# Mutating a Minibinder Against Chorismate Mutase

The target is chorismate mutase from Enterobacterales, which may be shown here as a single domain.

Target sequence: MTSQQSIAPSQCANMEAIRNEIDAIDRQVIRLLARRFDYVKAAAPFKKNPDEVQARERFTSMLAQRRDWATDYGLDAEMIEKLYRDLVGWFIAQEMAHWSGQNAERA

Starting binder sequence: MSELSRMVLEAMEAMIRETEERIRRNPGSEELRRILRILRRMREGYRRSVRAEEEGAPLEEVNEAFIEFYLASQ

Backbone model:
């Protein structure tokens, strides 16, 4: 009994309906994370001798904003901040692996 | 330490070892030495951030260490 339309949480008749809605949401979350990563990779040509103070403030502001959004949606701000710190850490490691591999091939 | 953190640190160690090996084959390369310095700064900042978080340090301390990892990657 699969539906293309979302069913409100209070309108799900059984666990199968709940699981189907969560699966659909998780698929979209993963798609959006992949899209986010595409923009992180696209940023590489614009990076150059960044001002450390300015870069630190941009990063701190980004985490603060994610905390604010979490609170707006009724989620734990510290948990969401940790989630984004972990996400950034993973993507930076992947980007650096790609970058250092390219430079090592040219050496 | 979480599995994700372990995977990031393992990736950093692999990159560092590969770069050290390439320096052995081309000892005069300033570019490889620069890459190695960046990677070591990233590893240290990330390692400190993970340790601070595991020890329950204030969020500011965790973020200050993480920022060093972030800045080195820029």
């Amino acid at each position: 009994m699969t539906s293309q339309q979302s069913i409100a949480p209070s309108q799900c008749a059984n666990m199968e309906a709940i699981r189907n809605e969560i699966d659909a949401i998780d698929r979209q979350v993963i798609r959006l994370l992949a899209r986010r990563f595409d923009y992180v990779k696209a940023a590489a040509p614009f990076k150059k001798n960044p001002d450390e103070v300015q870069a630190r403030e941009r990063f701190t502001s980004m985490l603060a904003q994610r905390r604010d959004w979490a609170t707006d949606y009724g989620l734990d701000a510290e948990m969401i901040e940790k989630l984004y710190r972990d996400l950034v850490g993973w993507f930076i490691a992947q980007e650096m692996a790609h970058w250092s591999g390219q430079n090592a091939e040219r050496a | 330490m979480s599995e994700l953190s372990r995977m990031v640190l393992e990736a950093m160690e692999a990159m560092i070892r590969e770069t050290e090996e390439r320096i052995r084959r081309n000892p005069g390369s300033e570019e490889l030495r620069r890459i190695l310095r960046i990677l070591r700064r990233m590893r240290e900042g990330y390692r400190r951030s993970v340790r601070a978080e595991e020890e329950g340090a204030p969020l500011e301390e965790v973020n200050e260490a993480f920022i060093e990892f972030y800045l080195a990657s820029q």

Structures and outcomes alike are computed: each change in binding reflects how a structure prediction model judges that variant's interface, and nothing here has been measured.

## Ser2Asn, Ser5Gln and Ser29Asn

The first mutant swaps three binder serines for larger polar residues. Ser2 lies in the loop before helix 1, Ser5 at the start of that helix, and Ser29 in the loop between helices 1 and 2. None of them has a steady contact with the target.

Together, the three mutations are predicted to be helpful, so Asn2, Gln5 and Asn29 are carried forward in the new incumbent. Asn2 now hydrogen-bonds to the target's Asp86, Gln5 lightly touches Lys82 and Asp86, and Asn29 brushes Ala107. A likely reason is that longer polar side chains can reach a charged patch that serine cannot, though the mutant doesn't show which of the three matters most.

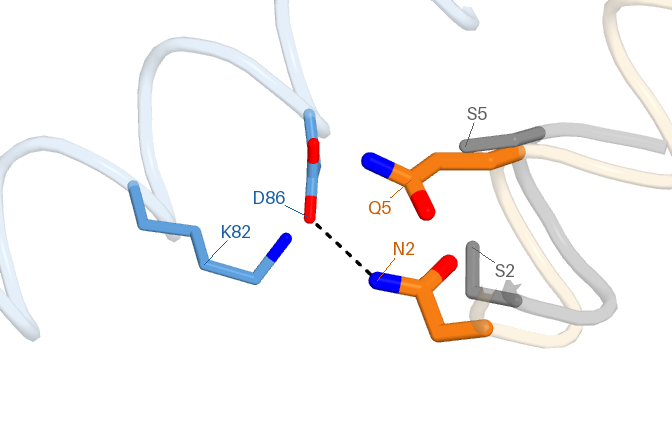
Ser2Asn and Ser5Gln beside target residues Lys82 and Asp86, with the old side chains in gray, the new ones in orange and the target's residues in blue. Here and below, any dashes link polar atoms that lie close in one sampled model; the text goes by what most predictions agree on, which may be fewer bonds.

## Glu31Gln, Ile35Val and Glu68Asn

In helix 2 of the binder, Glu31 only grazes the target's Asn103, while Ile35 rests against Trp99 and Asn103. In helix 3, Glu68 forms a salt bridge with the target's Arg56. This mutant removes the charge from both glutamates and trims the isoleucine by one carbon.

The combination is predicted to be harmful, and the incumbent stays. Val35 still meets Trp99 but no longer Asn103, and Asn68 replaces the salt bridge with a hydrogen bond to Arg56. Gln31 touches Asn103 as lightly as before. The smaller side chain and the lost charge pairing could each contribute, but the three changes can't be separated.

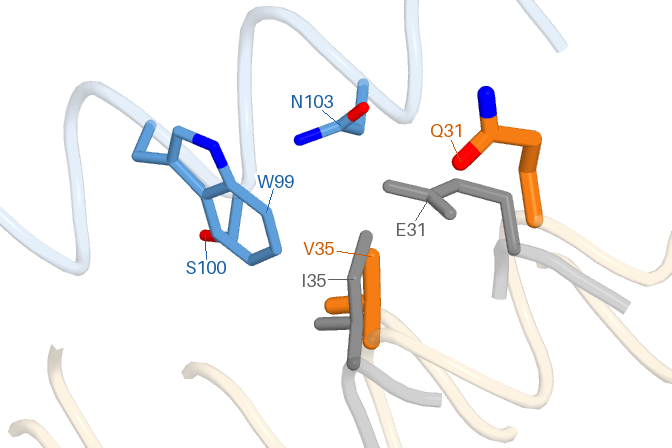
Ile35Val and Glu31Gln near target residues Trp99, Ser100 and Asn103.

## Ser73Arg

Ser73 sits near the end of helix 3, in slight contact with the target's Ile92 and Met96. The mutation puts a long, positively charged side chain in its place.

It is predicted to be harmful, so Ser73 remains. Arg73 actually makes fuller contact with Met96 than serine did, and the neighboring Tyr70 gains Val88, while Leu59 lets go of Glu81. More contact is evidently not enough here. One plausible reason is that a charged group finds no partner beside nonpolar Ile92 and Met96.

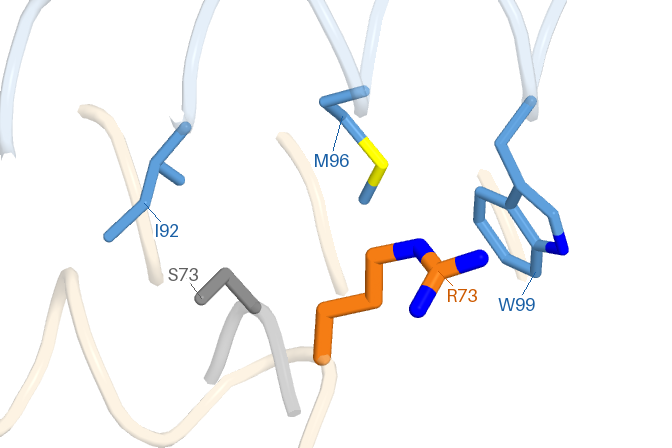
Ser73Arg near target residues Ile92, Met96 and Trp99.

## Glu64Val

Glu64, in helix 3, forms a salt bridge with the target's Arg56. Valine can't do that: it is shorter, uncharged and nonpolar.

Even so, the mutation is predicted to be harmless, neither better nor worse than the incumbent, which is kept. Val64 has no steady contact with the target, and Leu59 also loses Glu81. The salt bridge looks dispensable in this setting, perhaps because Glu68 still pairs with the same arginine.

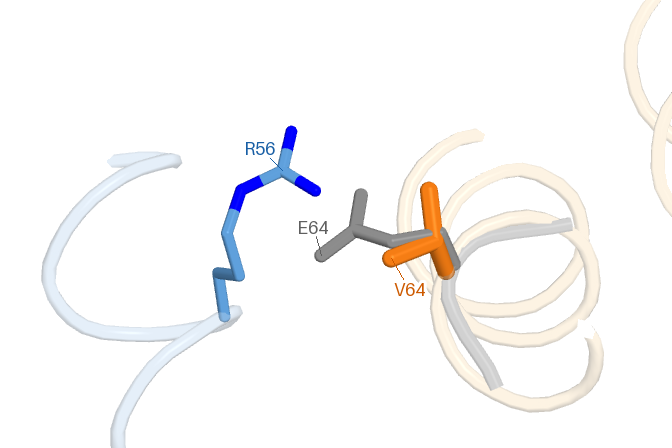
Glu64Val beside target residue Arg56.

## Asn2Ser, Leu4Gln and Glu53Leu

This mutant returns position 2 to serine and changes two more residues. Asn2 hydrogen-bonds to Asp86 on the target. Leu4, early in helix 1, lies against Asp86 and Trp90. Glu53, at the end of helix 2, forms a salt bridge with Lys82, although it also sits close to the like-charged Asp86.

The trio is predicted to be very harmful, and the incumbent survives. Ser2 has no steady contact, and Leu53 only skims Lys82. The side chain of Gln4 hydrogen-bonds to the backbone of Asp86, but its contact with Trp90 is gone. Losing a nonpolar partner for the tryptophan and a negative partner for the lysine probably costs more than one new hydrogen bond returns. How much each mutation contributes remains unknown.

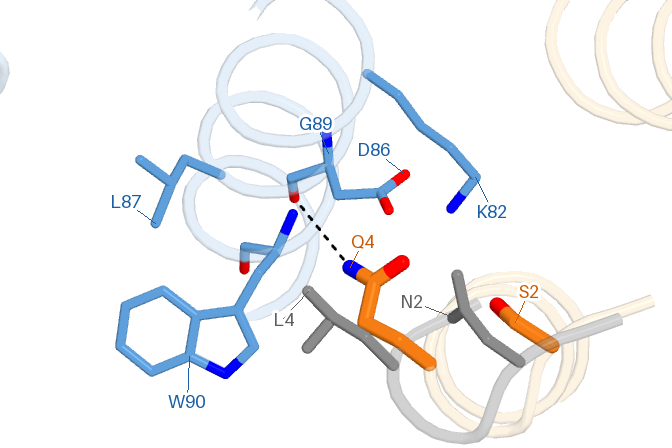
Leu4Gln and Asn2Ser near target residues Lys82, Asp86, Leu87, Gly89 and Trp90.

## Arg33Gln

Arg33 is in helix 2, with no steady contact to the target. Glutamine keeps the side chain polar but removes its positive charge.

The mutation is predicted to be harmless, and the incumbent keeps its arginine. Gln33 doesn't reach the target either, which is probably why so little changes.

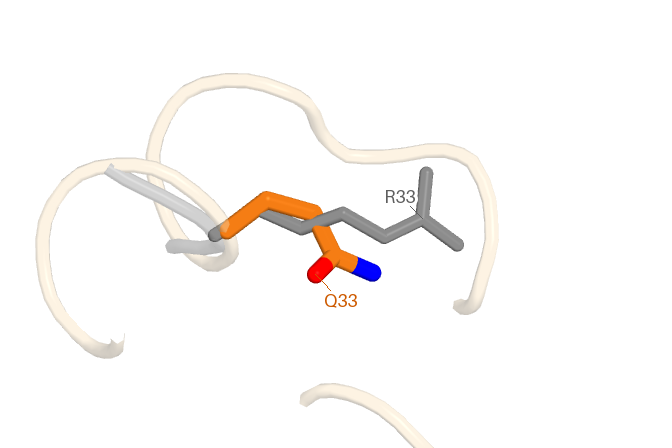
Arg33Gln, with no target residue close enough to be drawn.

## Gln5Ser, Val8Ala and Leu59Met

Here Gln5, which lightly touches Lys82 and Asp86, goes back to serine. Val8, one turn further along helix 1, rests on the target's Trp90 and Ala93 and is cut down to alanine. Leu59, in helix 3, leans on Glu81 and becomes the more flexible methionine.

Together these mutations are predicted to be harmful, and the incumbent stands. Ser5 keeps only a faint touch on Asp86. Ala8 loses Trp90 and merely grazes Gly89 and Ala93. Met59, by contrast, reaches both Glu78 and Glu81. The shrunken side chain at position 8 is a reasonable suspect, since it leaves the tryptophan less covered, but the mutant doesn't isolate it.

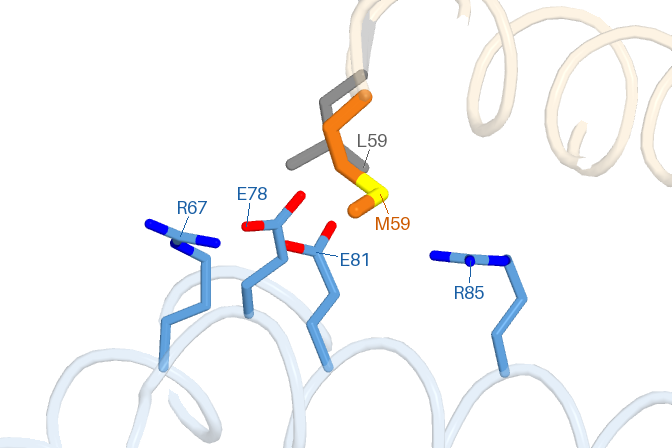
Leu59Met near target residues Arg67, Glu78, Glu81 and Arg85.

## Arg22Trp

Arg22 is toward the end of helix 1, where it lies against the target's Ala104. Tryptophan exchanges its charge for a broad aromatic ring.

The predicted effect is harmless, so nothing is carried forward. Trp22 covers Ala104 just as arginine does. Alanine is small and nonpolar, and it may offer too little for the larger ring to gain on.

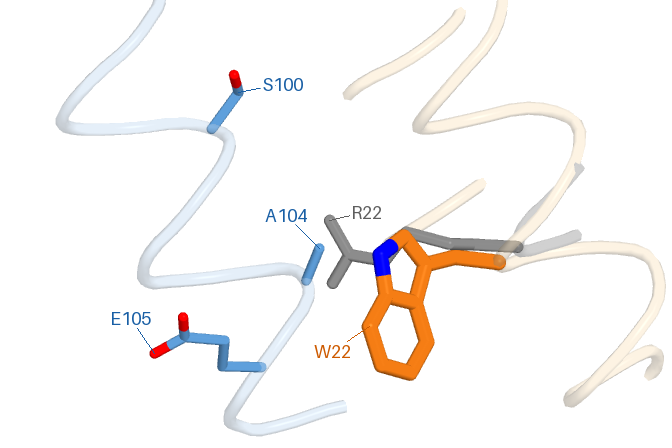
Arg22Trp near target residues Ser100, Ala104 and Glu105.

## Met42Val

Met42, in the middle of helix 2, meets Met96 of the target. Valine is also nonpolar, but shorter and branched.

This mutation too is predicted to be harmless, and the incumbent retains methionine. Val42 still touches Met96, and nearby Leu39 picks up Trp99. A smaller nonpolar side chain seems to be enough to keep this contact.

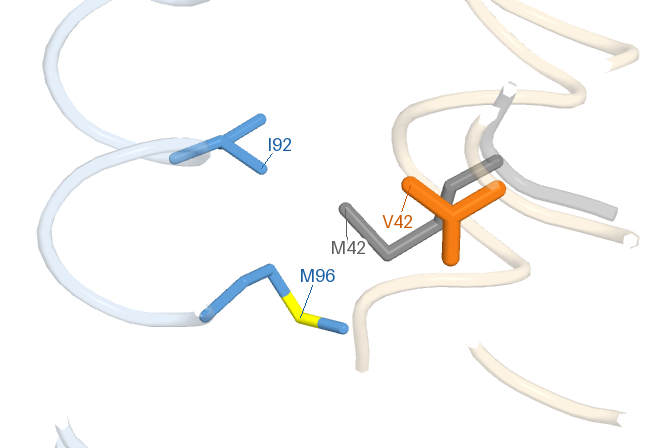
Met42Val near target residues Ile92 and Met96.

## Gln5Asn, Glu31Ile and Ile35Glu

Three positions seen before change again. Gln5 lightly touches Lys82 and Asp86, Glu31 grazes Asn103, and Ile35 rests against Trp99 and Asn103. The mutant shortens the first, makes the second nonpolar and gives the third a negative charge.

It is predicted to be harmful, and the incumbent holds. None of the three new residues keeps a steady contact with the target, and Asn2 loses its hydrogen bond to Asp86. A charged side chain is a poor substitute for isoleucine beside a tryptophan, which may account for part of the loss, but the combination hides each mutation's share.

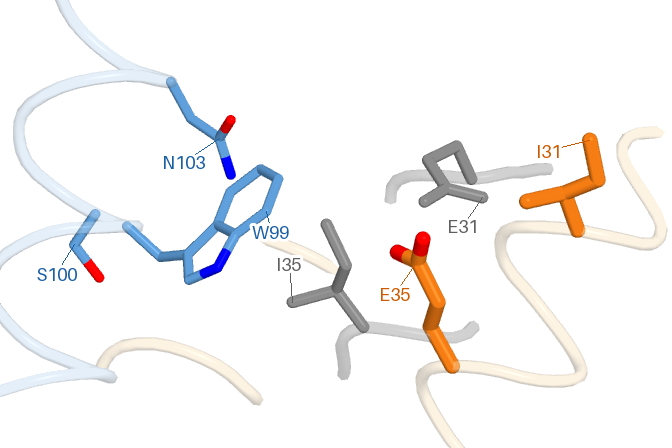
Ile35Glu and Glu31Ile near target residues Trp99, Ser100 and Asn103.

## Val8Thr

Val8 faces Trp90 and Ala93 from helix 1. Threonine has nearly the same size and shape, with a hydroxyl in place of one methyl group.

On its own, this mutation is predicted to be helpful, and Thr8 joins the incumbent. Thr8 stays against Trp90 but gives up Ala93, while Gln5 settles more fully on Asp86. The contacts only partly explain the gain. Perhaps a side chain of this size still fits beside the tryptophan while tolerating a little polarity.

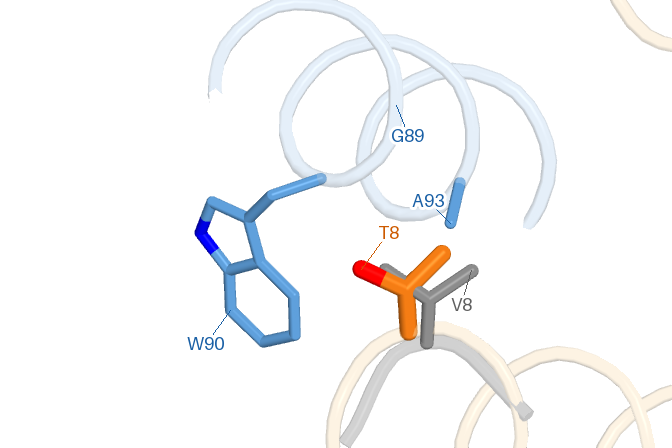
Val8Thr near target residues Gly89, Trp90 and Ala93.

## Ile67Phe

Ile67 lies in helix 3, against the target's Arg56 and Phe59. Phenylalanine is larger, flat and aromatic.

The mutation is predicted to be helpful, and Phe67 is carried forward alongside Thr8. It keeps both old contacts and adds Glu52 and Ala55, even though Glu68 loses its salt bridge with Arg56. The broader nonpolar surface probably outweighs that lost charge pairing.

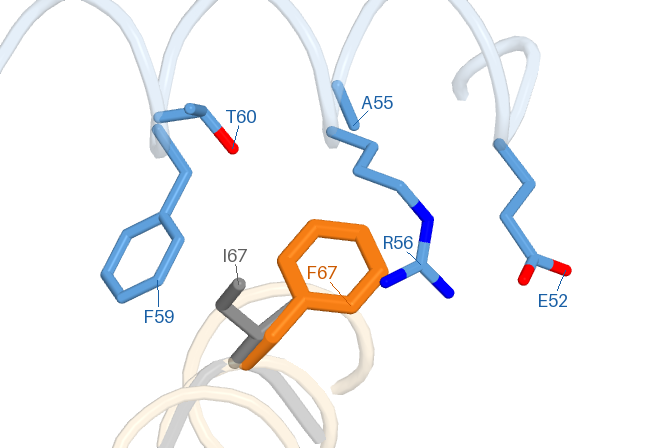
Ile67Phe near target residues Glu52, Ala55, Arg56, Phe59 and Thr60.

## Met42Phe

Position 42 returns, this time with a bulky ring in place of the flexible methionine that touches Met96.

The predicted result is harmful, so methionine stays. Phe42 still meets Met96, and Asn29 even gains a hydrogen bond to the backbone of Ala107, but Tyr70 loses Ile92 and Leu71 loses Glu52. Valine was tolerated here, so a rigid, bulky ring, rather than the loss of methionine itself, may be what disturbs the neighbors.

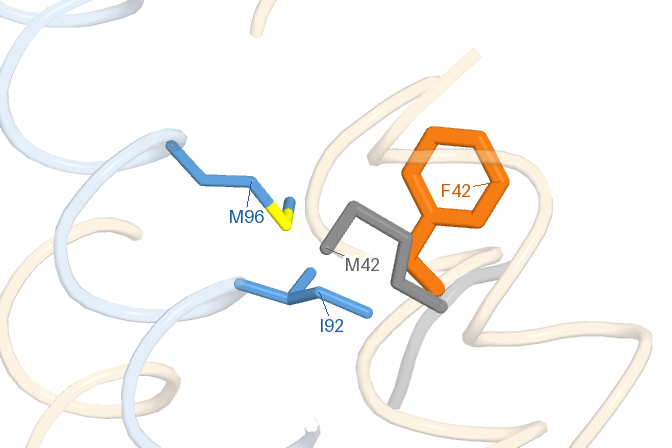
Met42Phe near target residues Ile92 and Met96.

## Thr8Asp

Thr8 rests on Trp90. Aspartate is similar in size but carries a negative charge.

It is predicted to be harmful, and the incumbent keeps threonine. The side chain of Asp8 hydrogen-bonds to the backbone of Trp90 and touches Ala93, but Gln5 lets go of Asp86 and Met7 of Trp90. A full charge probably suits this largely nonpolar spot less well than threonine's neutral hydroxyl.

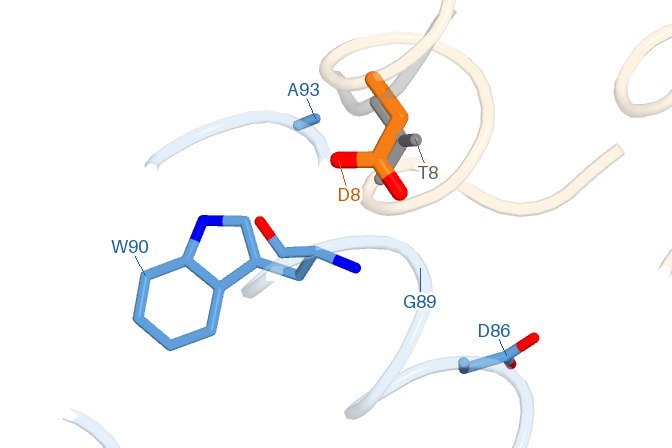
Thr8Asp near target residues Asp86, Gly89, Trp90 and Ala93.

## Tyr70Phe

Tyr70, in helix 3, nestles against Phe59 and Ile92 of the target. Phenylalanine differs only in lacking the hydroxyl.

The mutation is predicted to be harmless, and tyrosine stays in the incumbent. Phe70 makes the same two contacts, which suggests that the ring does the work and the hydroxyl adds little.

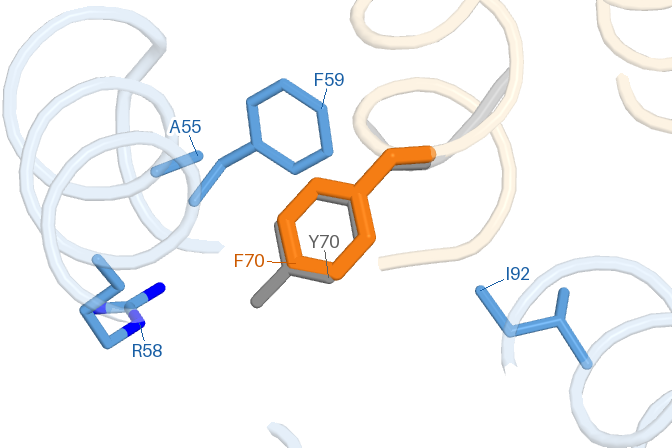
Tyr70Phe near target residues Ala55, Arg58, Phe59 and Ile92.

## Leu4Phe, Ala11Val and Glu53Arg

Leu4 covers Asp86 and Trp90, Ala11 grazes Ala93 and Gln94 from helix 1, and Glu53 forms a salt bridge with Lys82 while sitting near Asp86. The mutant enlarges the first two and reverses the charge of the third.

The combination is predicted to be very harmful, and the incumbent remains. Phe4 keeps both of leucine's contacts, and Val11 now reaches Trp90 and Ala93. Arg53 pairs with Asp86 but gives up Lys82 and sits close to the like-charged Arg85. That repulsion is a plausible cause, though not an isolated one.

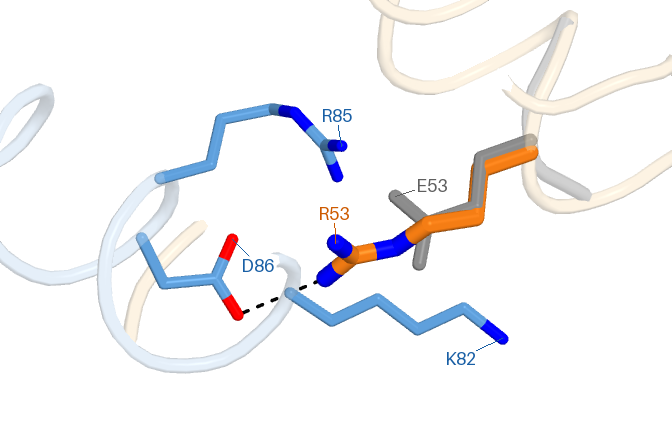
Glu53Arg near target residues Lys82, Arg85 and Asp86.

## Thr8Met

Once more at position 8, the compact threonine against Trp90 gives way to a long, nonpolar methionine.

The prediction is very harmful, and threonine holds its place. Met8 touches more of the target, namely Gly89, Trp90 and Ala93, yet Asn2 and Gln5 both lose Asp86 and Met7 loses Trp90. The longer side chain is probably too big for the space and displaces its neighbors.

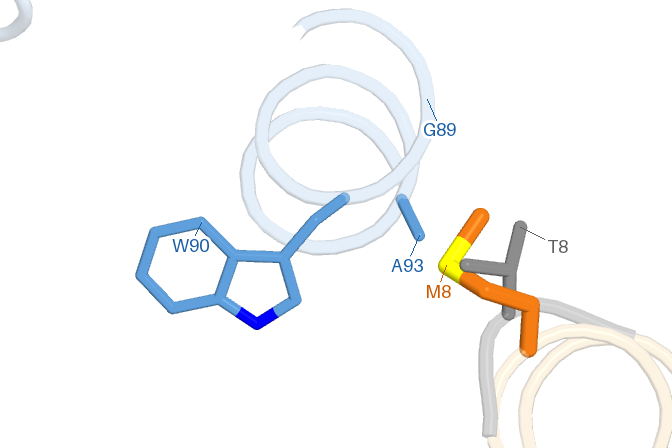
Thr8Met near target residues Gly89, Trp90 and Ala93.

## Phe67Gln

Phe67 spans Glu52, Ala55, Arg56 and Phe59. Glutamine is polar and lacks the ring.

It is predicted to be harmful, so phenylalanine stays. Gln67 hydrogen-bonds to Arg56, including its backbone, and still touches Phe59, but Glu52 and Ala55 are lost, as is Glu64's salt bridge with Arg56. Here the new hydrogen bonds seem not to repay the lost nonpolar surface.

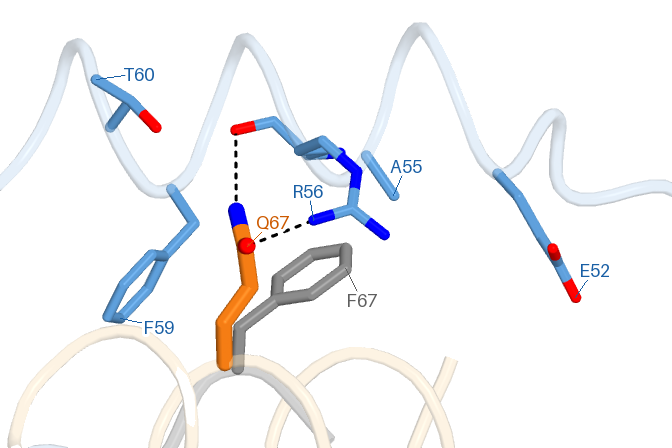
Phe67Gln near target residues Glu52, Ala55, Arg56, Phe59 and Thr60.

## The final design

The last incumbent is the overall best. It carries Ser2Asn, Ser5Gln, Val8Thr, Ser29Asn and Ile67Phe, and its predicted binding is far better than that of the starting design.

Final binder sequence: MNELQRMTLEAMEAMIRETEERIRRNPGNEELRRILRILRRMREGYRRSVRAEEEGAPLEEVNEAFFEFYLASQ

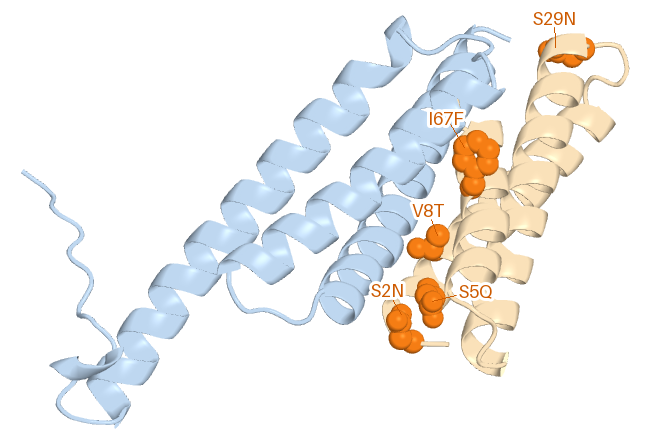
The whole final complex, with the target in pale blue, the binder in pale orange and the side chains that differ from the start shown as orange spheres.

## What this target wants from a binder

The predictions favor a nonpolar helix 3 face against the target's Phe59 and Ile92. Position 67 carries much of it and wants a large aromatic side chain: phenylalanine beats both isoleucine and glutamine. Position 70 needs its ring, but not its hydroxyl.

Around Trp90, position 8 wants a compact, uncharged side chain. Threonine is preferred to valine, while aspartate and methionine both do harm. Leucine at position 4 also covers this tryptophan, though its replacements were tried only in combinations. The same doubt applies to isoleucine at position 35, beside Trp99, where valine and glutamate both appeared in harmful mutants.

Near Lys82 and Asp86, the predictions favor polar residues at positions 2 and 5 and a negative charge at position 53, again on evidence from combined mutations. Near Met96, position 42 accepts methionine or valine but not phenylalanine, and position 73 is better left small than given an arginine.

What to avoid is bulk or charge that disturbs a contact already in place. An added contact or hydrogen bond is no guarantee of a better design: several harmful mutants gained one. Nor is every salt bridge essential, since the one from position 64 to Arg56 can go without a predicted penalty.